# Varying an antibody against an Aquificaceae thioredoxin domain

The target, a thioredoxin domain-containing protein from Aquificaceae: MWEGFEELTDKDIYDRAISGDKPAVVIFIKPEDPENERWFSLFSRLQRLYGDKVNFFYMDTSKTTSYQDLGIFVFPTVLYFRDTMELDRHDYFPSEEEVERSIRRLLRL

The starting antibody Fv: VH: QVQLVESGPGRVKPSQTLSLTCTVSGDSISSYGIAWNWIRQPAGKELEWIGRIDYLDYTAYNPSLKSRVTISVDRSKNEFSLTLNSVTAADTAVYFCGRLVNLDGIQYWGQGTLVTVSS VL: AIQMTQSPSTLSASVGDRVTITCRASQDIIAYLAWYQQKPGKAPKLLIYDASNLESGVPTRFSGSGSGTEFTLTISSLQPDDFASYYCQQLLKYSTFGRGTKVEIK

A model of the two together, with the target as the first chain:
């Protein structure tokens, strides 16, 4: 389902997303959640526009615990990182305009 | 309204450890999207960024100071602190704490505290 | 580390003058740049964030421009309250400040 997105584990989220060389969008999911399809559809459109400048990841919260330290209690949730800083989050299904605004903020566009 | 207040000794002997605390009111030290900074300024000289810590305890330190610097958070007291080891006279400065949001800029600063390194 | 080259180091000007201060980054910092004003014995005050956004409560005679490696702070008509030191700060990676510009009475 998550074509073009890399799966993160507890061992690599810091190096690849939080402190990575590019800004990162990380979607925290529960497997088999019906909501996953519309979240994937939305973020895939943004990944096609910004995927060369922003890395897109997902994290399966049935296999990981990092979401707890990040204060994530609603799923799906998306977090936006640059240079170890969380710059934004959506713990609800965002509009495409909201996602693009957050991505453009990561890129200072 | 957010307020930051530096506290600690005004004088430290050479080779000792400088320890400062910044007390935060009007905001939680654990707020998402926020990083807590230490900056210093020797008398009549430029500002020098020391480092920052965010709500996940991720730190970034000035490479020229990294071997001597630790920044940490005490969430129960709503404070963050600076430890600088092995000080010399070159570490004499006014020390500021600051609140950074979204990598935009430091909107809230403490008033600053002078630390003098002398025998 | 990203070096910030700020110029001039000292600037003499009169009330009413247009003042321009520049910062050059040794690497592309996009728009991760802030400008500060500092008066003696005081903490710095944020003027401009994100290279060009005016901080709330800052007079509109202050403006910022630039992106990438070249940045400018402009004061369109210098006022008595504007005689101070000015610093740029890059906010990527390991943050660094410019060395400052002291704006003095001519």
């Amino acid at each position: 389902m998550w074509e073009g997105f890399e799966e993160l584990t507890d061992k690599d989220i810091y190096d690849r997303a939080i402190s990575g060389d590019k800004p990162a969008v990380v979607i925290f999911i529960k497997p088999e959640d019906p909501e996953n399809e519309r979240w994937f559809s939305l973020f895939s459109r943004l990944q096609r526009l910004y995927g060369d400048k922003v890395n897109f990841f997902y994290m399966d919260t049935s296999k990981t615990t990092s979401y707890q330290d990040l204060g994530i209690f609603v799923f799906p949730t998306v977090l936006y990182f640059r240079d170890t800083m969380e710059l934004d989050r959506h713990d609800y299904f965002p509009s495409e305009e909201e996602v693009e605004r957050s991505i453009r903020r990561l890129l200072r566009l | 309204q957010v307020q930051l207040v530096e506290s600690g000794p005004g004088r430290v002997k050479p080779s000792q450890t400088l320890s400062l605390t910044c007390t935060v009111s009007g905001d939680s030290i654990s707020s998402y999207g926020i990083a807590w900074n230490w900056i210093r300024q020797p008398a009549g000289k430029e500002l020098e960024w020391i480092g920052r810590i965010d709500y996940l305890d991720y730190t970034a330190y000035n490479p020229s100071l990294k071997s001597r610097v630790t920044i940490s958070v005490d969430r129960s007291k709503n404070e963050f602190s600076l430890t600088l080891n092995s000080v010399t006279a070159a570490d004499t400065a006014v020390y500021f704490c600051g609140r950074l949001v979204n990598l935009d800029g430091i909107q809230y600063w403490g008033q600053g505290t002078l630390v003098t390194v002398s025998s | 580390a990203i070096q910030m080259t700020q110029s001039p180091s000292t600037l003499s000007a009169s009330v009413g003058d247009r003042v321009t201060i520049t910062c050059r980054a040794s690497q592309d910092i996009i728009a991760y740049l802030a400008w500060y004003q500092q008066k003696p014995g005081k903490a710095p005050k944020l003027l401009i964030y994100d290279a060009s956004n005016l901080e709330s409560g800052v007079p509109t005679r202050f403006s910022g421009s630039g992106s990438g490696t070249e940045f400018t702070l402009t004061i369109s008509s210098l006022q008595p309250d504007d005689f101070a030191s000015y610093y740029c700060q890059q906010l990527l990676k390991y943050s660094t400040f410019g060395r400052g510009t002291k704006v003095e009475i001519k």

The site centered on a target strand and its preceding turn, from Arg82 to Arg89. It was flanked by Arg105 to Arg108 on one side and by the helical residues Tyr14, Ile18, Asp69 and Leu70 on the other. Numbering is sequential along each chain, and antibody residues are labeled heavy or light.

All structures and binding outcomes here were computed, not measured. Each variant was built on, and compared with, the best design so far, called the reference.

## The helical patch and the arginine-rich flank

Heavy Y58F changed a tyrosine that lay against target Tyr14 and Ile18. It was predicted to be neutral for binding and was not kept. Phenylalanine made the same contacts, suggesting that the hydroxyl added little.

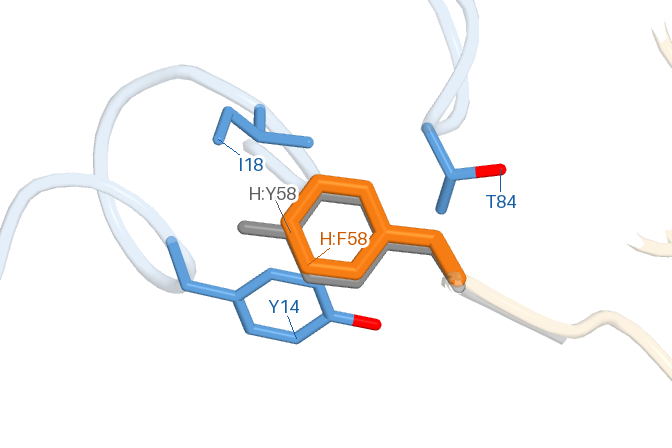
Heavy Y58F beside target Tyr14 and Ile18, with the old side chain gray, the new one orange and target residues blue. Only one of the repeated predictions is pictured each time, with dashes for its possible hydrogen bonds; the text counts only contacts that most of the models share.

Heavy D104G/light Y32M replaced an aspartate salt-bridged to target Arg105 and Arg108, and a tyrosine that contacted Arg82 and Arg108 and hydrogen-bonded to the Leu106 backbone. Due to these changes, the modelled interaction was severely undermined. No reliable pose emerged. Losing both a charge partner and an aromatic surface probably left the arginines poorly held.

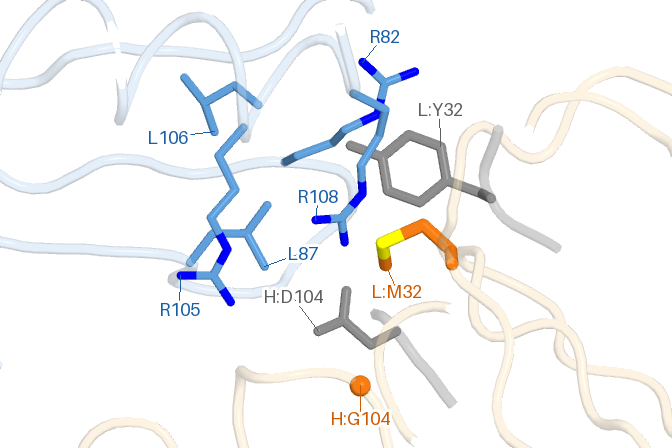
Heavy D104G/light Y32M near target Arg82, Arg105, Leu106 and Arg108.

Light L92F changed a leucine resting on target Arg82. Afterward, predicted affinity was higher, and the variant became the reference. Phe92 kept that contact and added a hydrogen bond from its backbone, while heavy Arg52 gained a salt bridge to target Asp83. A flat ring may suit arginine better than a branched chain does.

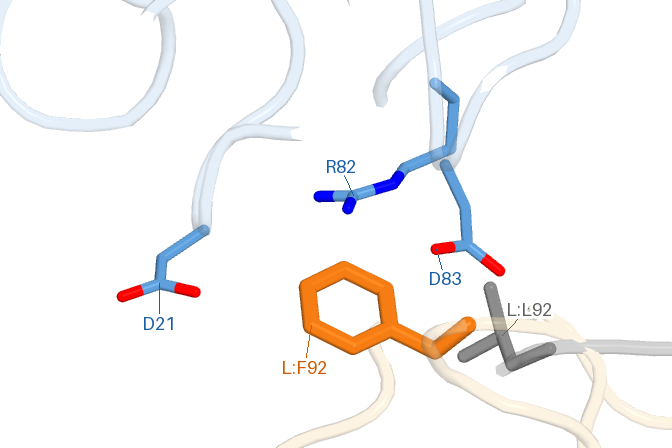
Light L92F near target Asp21, Arg82 and Asp83.

## The central strand and its neighbors

Heavy A35Y/N102Y replaced an alanine touching target Met85 and an asparagine whose backbone bonded to Arg108. The antibody was now expected to bind less readily. Both tyrosines hydrogen-bonded to target Glu86, but the pose shifted and heavy Arg52 lost its bonds to Asp83. The rings together may have been too bulky for the original fit.

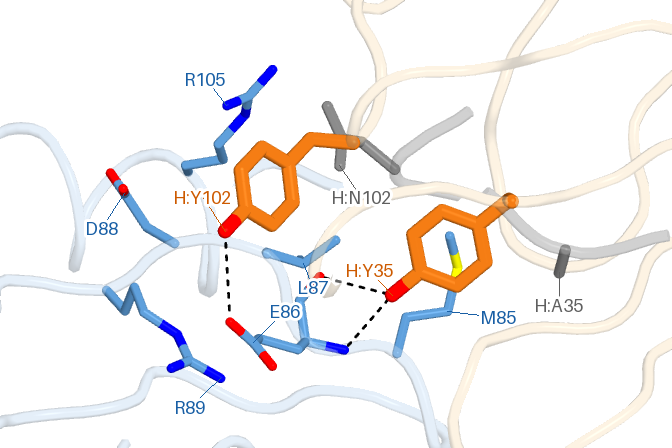
Heavy A35Y/N102Y along target Met85 to Arg89.

Heavy D104E lengthened an acid that, in this reference, paired with target Arg108. The change was computed to be neutral and was set aside. Glutamate paired with Arg105 instead, apparently trading one salt bridge for a comparable one.

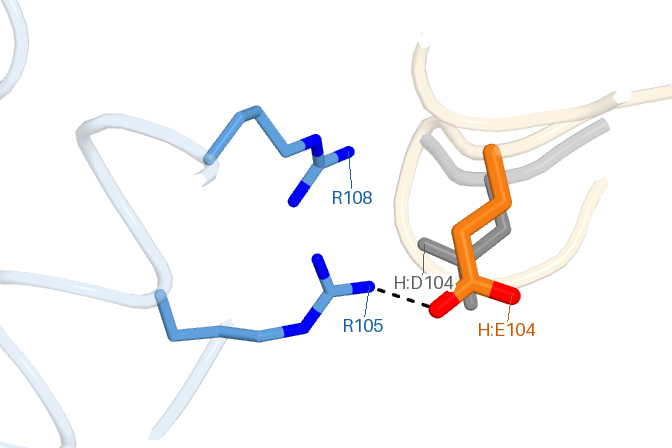
Heavy D104E with target Arg105 and Arg108.

Heavy I34T/D54G altered an isoleucine that grazed target Met85 and an aspartate that grazed Thr84 and Met85. Due to this pair, the predicted interaction was reinforced, and both changes were carried forward. Thr34 still only brushed Met85, and Gly54 made no lasting contact, so the contacts did not explain the gain.

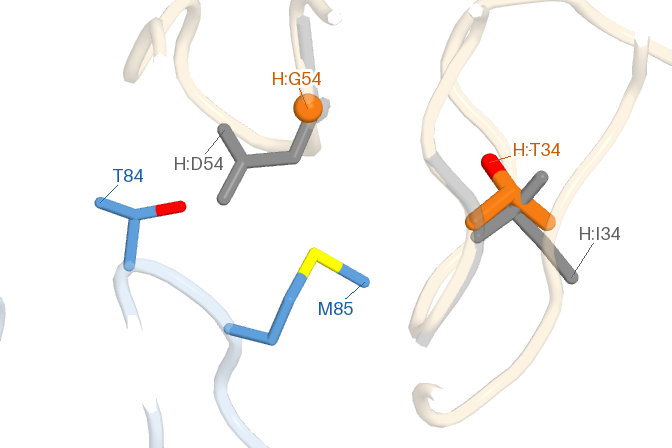
Heavy I34T/D54G near target Thr84 and Met85.

Heavy R52Y/light D50Y replaced an arginine bonded to target Asp83 and Thr84, and an aspartate salt-bridged to Arg108. After these changes, predicted affinity was far lower, and the model found no dependable pose. Lost charge pairing or crowding by the rings could have been responsible, and neither change could be singled out.

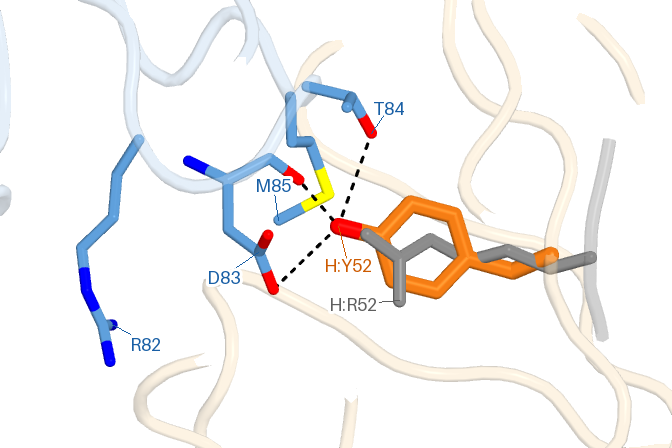
Heavy R52Y beside target Arg82 to Met85.

## The light-chain loops and the edges of the strand

Light I30L/Y32Q changed an isoleucine against target Pro23 and Leu107, and the tyrosine spanning Arg82, Leu106 and Arg108. This variant was predicted to bind less readily. Leu30 retained only Leu107 and Gln32 only Arg108, while light Phe92 lost its hydrogen bond to Arg82. Glutamine probably could not cover the same surface as the ring.

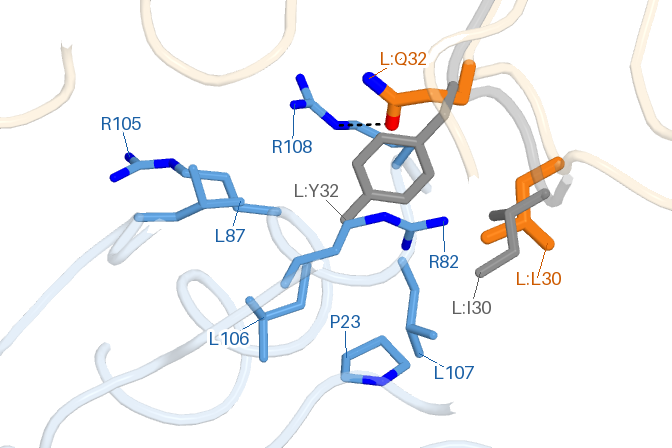
Light I30L/Y32Q near target Pro23, Arg82 and Arg105 to Arg108.

Heavy Y58F/light Y94G changed the tyrosine on target Tyr14 and Ile18, and another whose backbone bonded to Asp83. The pair was favorable for predicted binding and entered the reference. Both positions kept their contacts, leaving the gain unexplained. The earlier neutrality of Y58F hinted at a role for the flexible glycine, but Y94G was never tested alone.

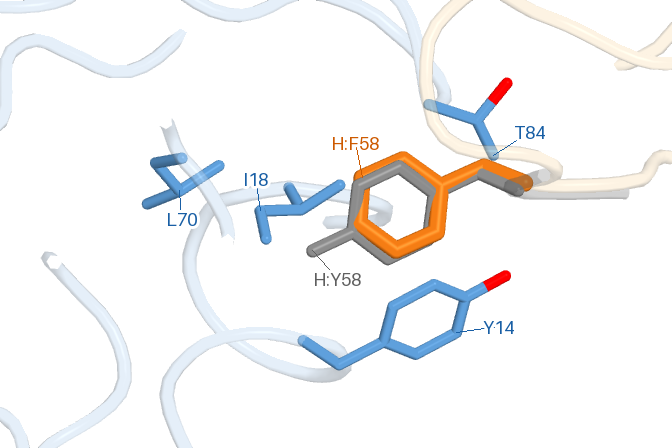
Heavy Y58F with target Tyr14, Ile18, Leu70 and Thr84.

Heavy G33N/L103T replaced a glycine at the fringe of target Met85 and Glu86, and a leucine nestled against Arg82 and Met85. Due to these changes, the computed interaction was undermined. Asn33 stayed peripheral, while Thr103 gained hydrogen bonds to Arg108 but lost Arg82. Polar bonds may have been a poor exchange for leucine's nonpolar fit.

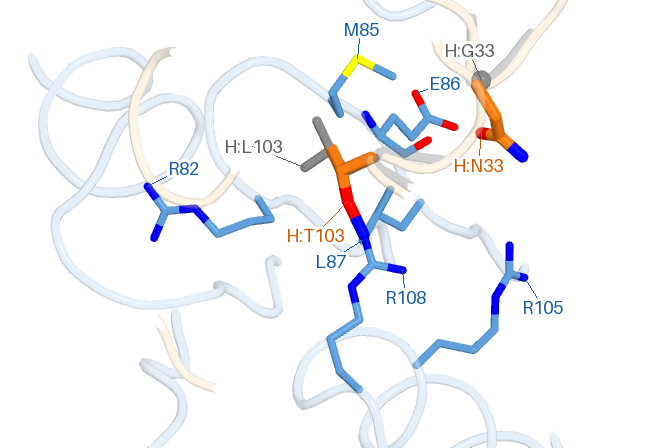
Heavy G33N/L103T near target Arg82, Met85, Glu86 and Arg108.

Light A31S/Y32G altered an alanine touching target Arg108 and the tyrosine that contacted Arg82, Leu106 and Arg108. Afterward, modelled affinity was much lower. Ser31 bonded to the Arg108 backbone, but Gly32 held no steady contact and light Phe92 no longer lay against Arg82. The missing ring was the likely cause, although it was not isolated.

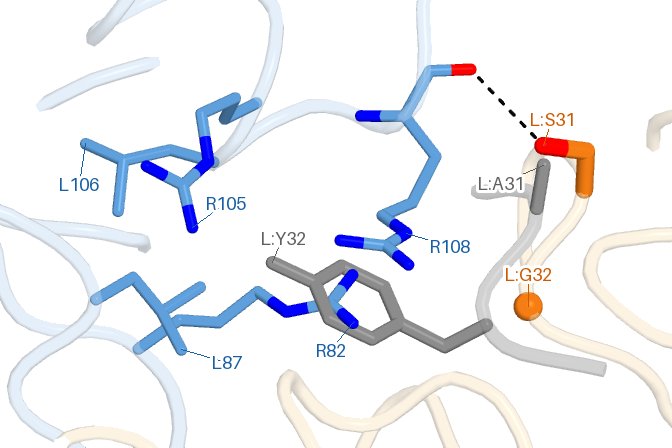
Light A31S/Y32G near target Arg82, Leu106 and Arg108.

Heavy L56Y/light F92P replaced a leucine on target Leu70 and the phenylalanine on Arg82. The antibody was now expected to bind far less readily. Tyr56 formed hydrogen bonds to Glu86, Arg89 and the Leu70 backbone, but Pro92 left Arg82 and only skimmed Asp83, and heavy Tyr32 lost Glu86. Proline lacks both an aromatic ring and a backbone NH, which may have outweighed the new bonds.

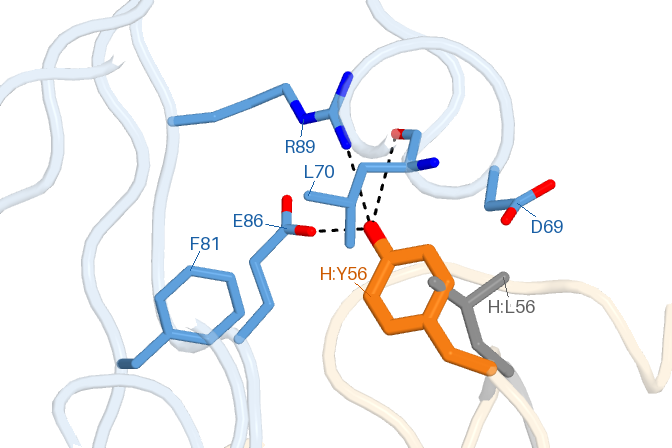
Heavy L56Y with target Asp69, Leu70, Glu86 and Arg89.

## The heavy-chain loops over the strand

Heavy R52N removed the arginine bonded to target Asp83 and Thr84. It was predicted to be neutral for binding and was not adopted. Asn52 had no persistent contact, so the arginine's bonds apparently contributed little overall. In hindsight, the collapse with heavy R52Y/light D50Y more likely reflected tyrosine's bulk or the loss of light Asp50.

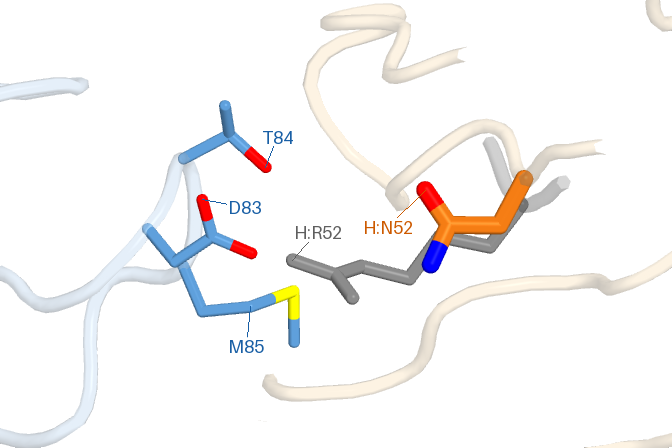
Heavy R52N beside target Asp83, Thr84 and Met85.

Heavy L103F enlarged the leucine against target Arg82 and Met85. Due to this change, the modelled interaction was weakened. Phe103 kept both contacts and reached Leu87, but light Ile30 lost Leu107, light Ala31 lost Arg108 and heavy Tyr32 lost its hydrogen bond to Glu86. The larger ring may have pushed neighboring loops out of place.

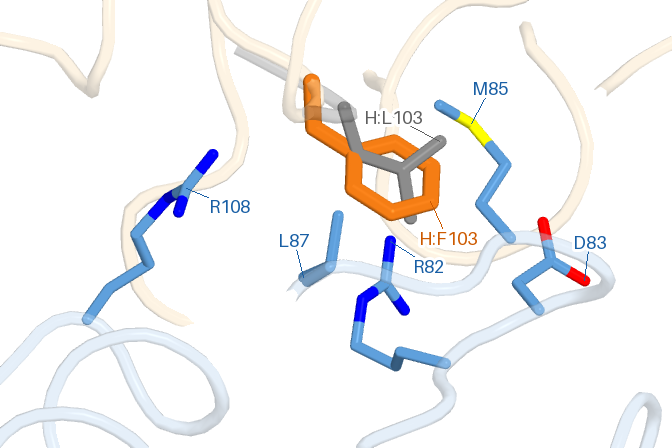
Heavy L103F among target Arg82, Met85, Leu87 and Arg108.

Heavy Y55H changed a tyrosine that by then only brushed target Glu86. After the change, predicted affinity was higher, and this variant became the reference. His55 made no stable contact and no new bonds appeared, so the reason remained unclear.

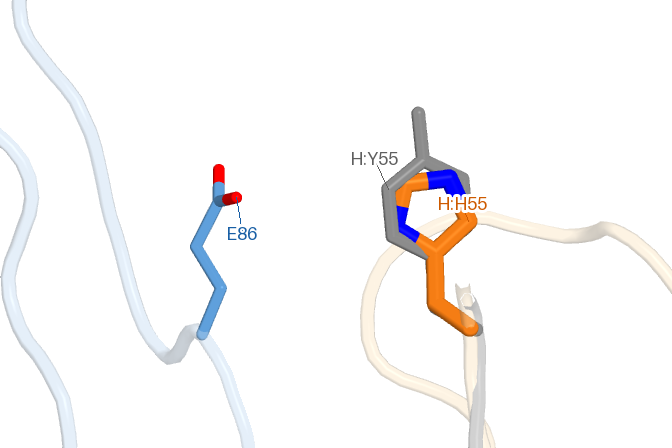
Heavy Y55H near target Glu86.

Heavy T34W/L103Q replaced a threonine grazing target Met85 and the leucine against Arg82, Met85 and Leu87. The antibody was now predicted to bind less readily. Trp34 remained marginal, while Gln103 kept Met85 and bonded to Arg108 through its backbone but lost Arg82 and Leu87. As with threonine, a polar side chain probably filled this space poorly.

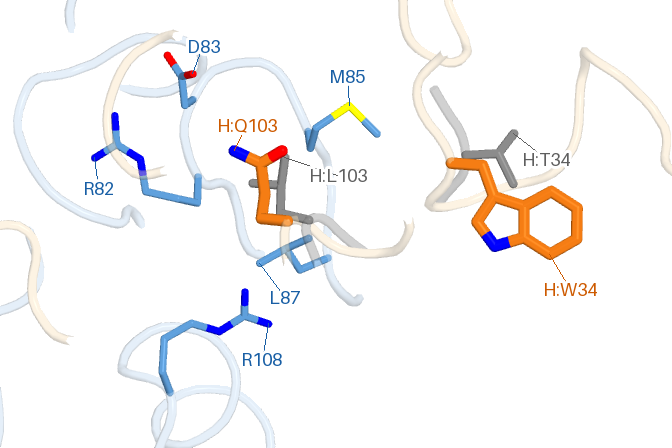
Heavy T34W/L103Q near target Arg82, Met85, Leu87 and Arg108.

## What the site favored

The best design carried heavy I34T/D54G/Y55H/Y58F and light L92F/Y94G. It was predicted to bind far better than the start, with a confidently modelled interface.

Its sequences: VH: QVQLVESGPGRVKPSQTLSLTCTVSGDSISSYGTAWNWIRQPAGKELEWIGRIGHLDFTAYNPSLKSRVTISVDRSKNEFSLTLNSVTAADTAVYFCGRLVNLDGIQYWGQGTLVTVSS VL: AIQMTQSPSTLSASVGDRVTITCRASQDIIAYLAWYQQKPGKAPKLLIYDASNLESGVPTRFSGSGSGTEFTLTISSLQPDDFASYYCQQLFKGSTFGRGTKVEIK

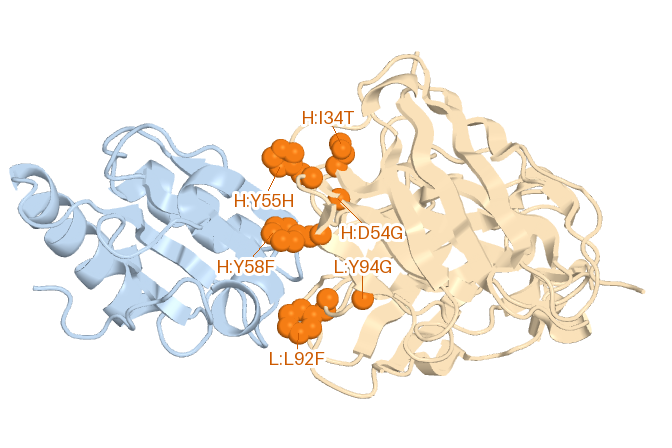
The final complex, with the target pale blue, the antibody pale orange and side chains that differ from the start as orange spheres.

The predictions favored aromatic rings around target Arg82 and Arg108, supplied by light Phe92 and Tyr32. Every variant lacking that tyrosine fared worse, though each carried a second change. They also favored keeping acids near target Arg105 and Arg108, namely light Asp50 and either aspartate or glutamate at heavy 104. Against target Arg82, Met85 and Leu87, heavy 103 did best as a medium-sized, nonpolar leucine.

Heavy 58 accepted either ring on target Tyr14 and Ile18, and heavy 52 tolerated asparagine. At the margins, the favored designs had smaller side chains at heavy 34, 54 and 55 and light 94, for reasons the contacts did not reveal. The predictions argued against added bulk at heavy 103 or at heavy 35 and 102 together, and against giving up close packing on the arginines for extra hydrogen bonds.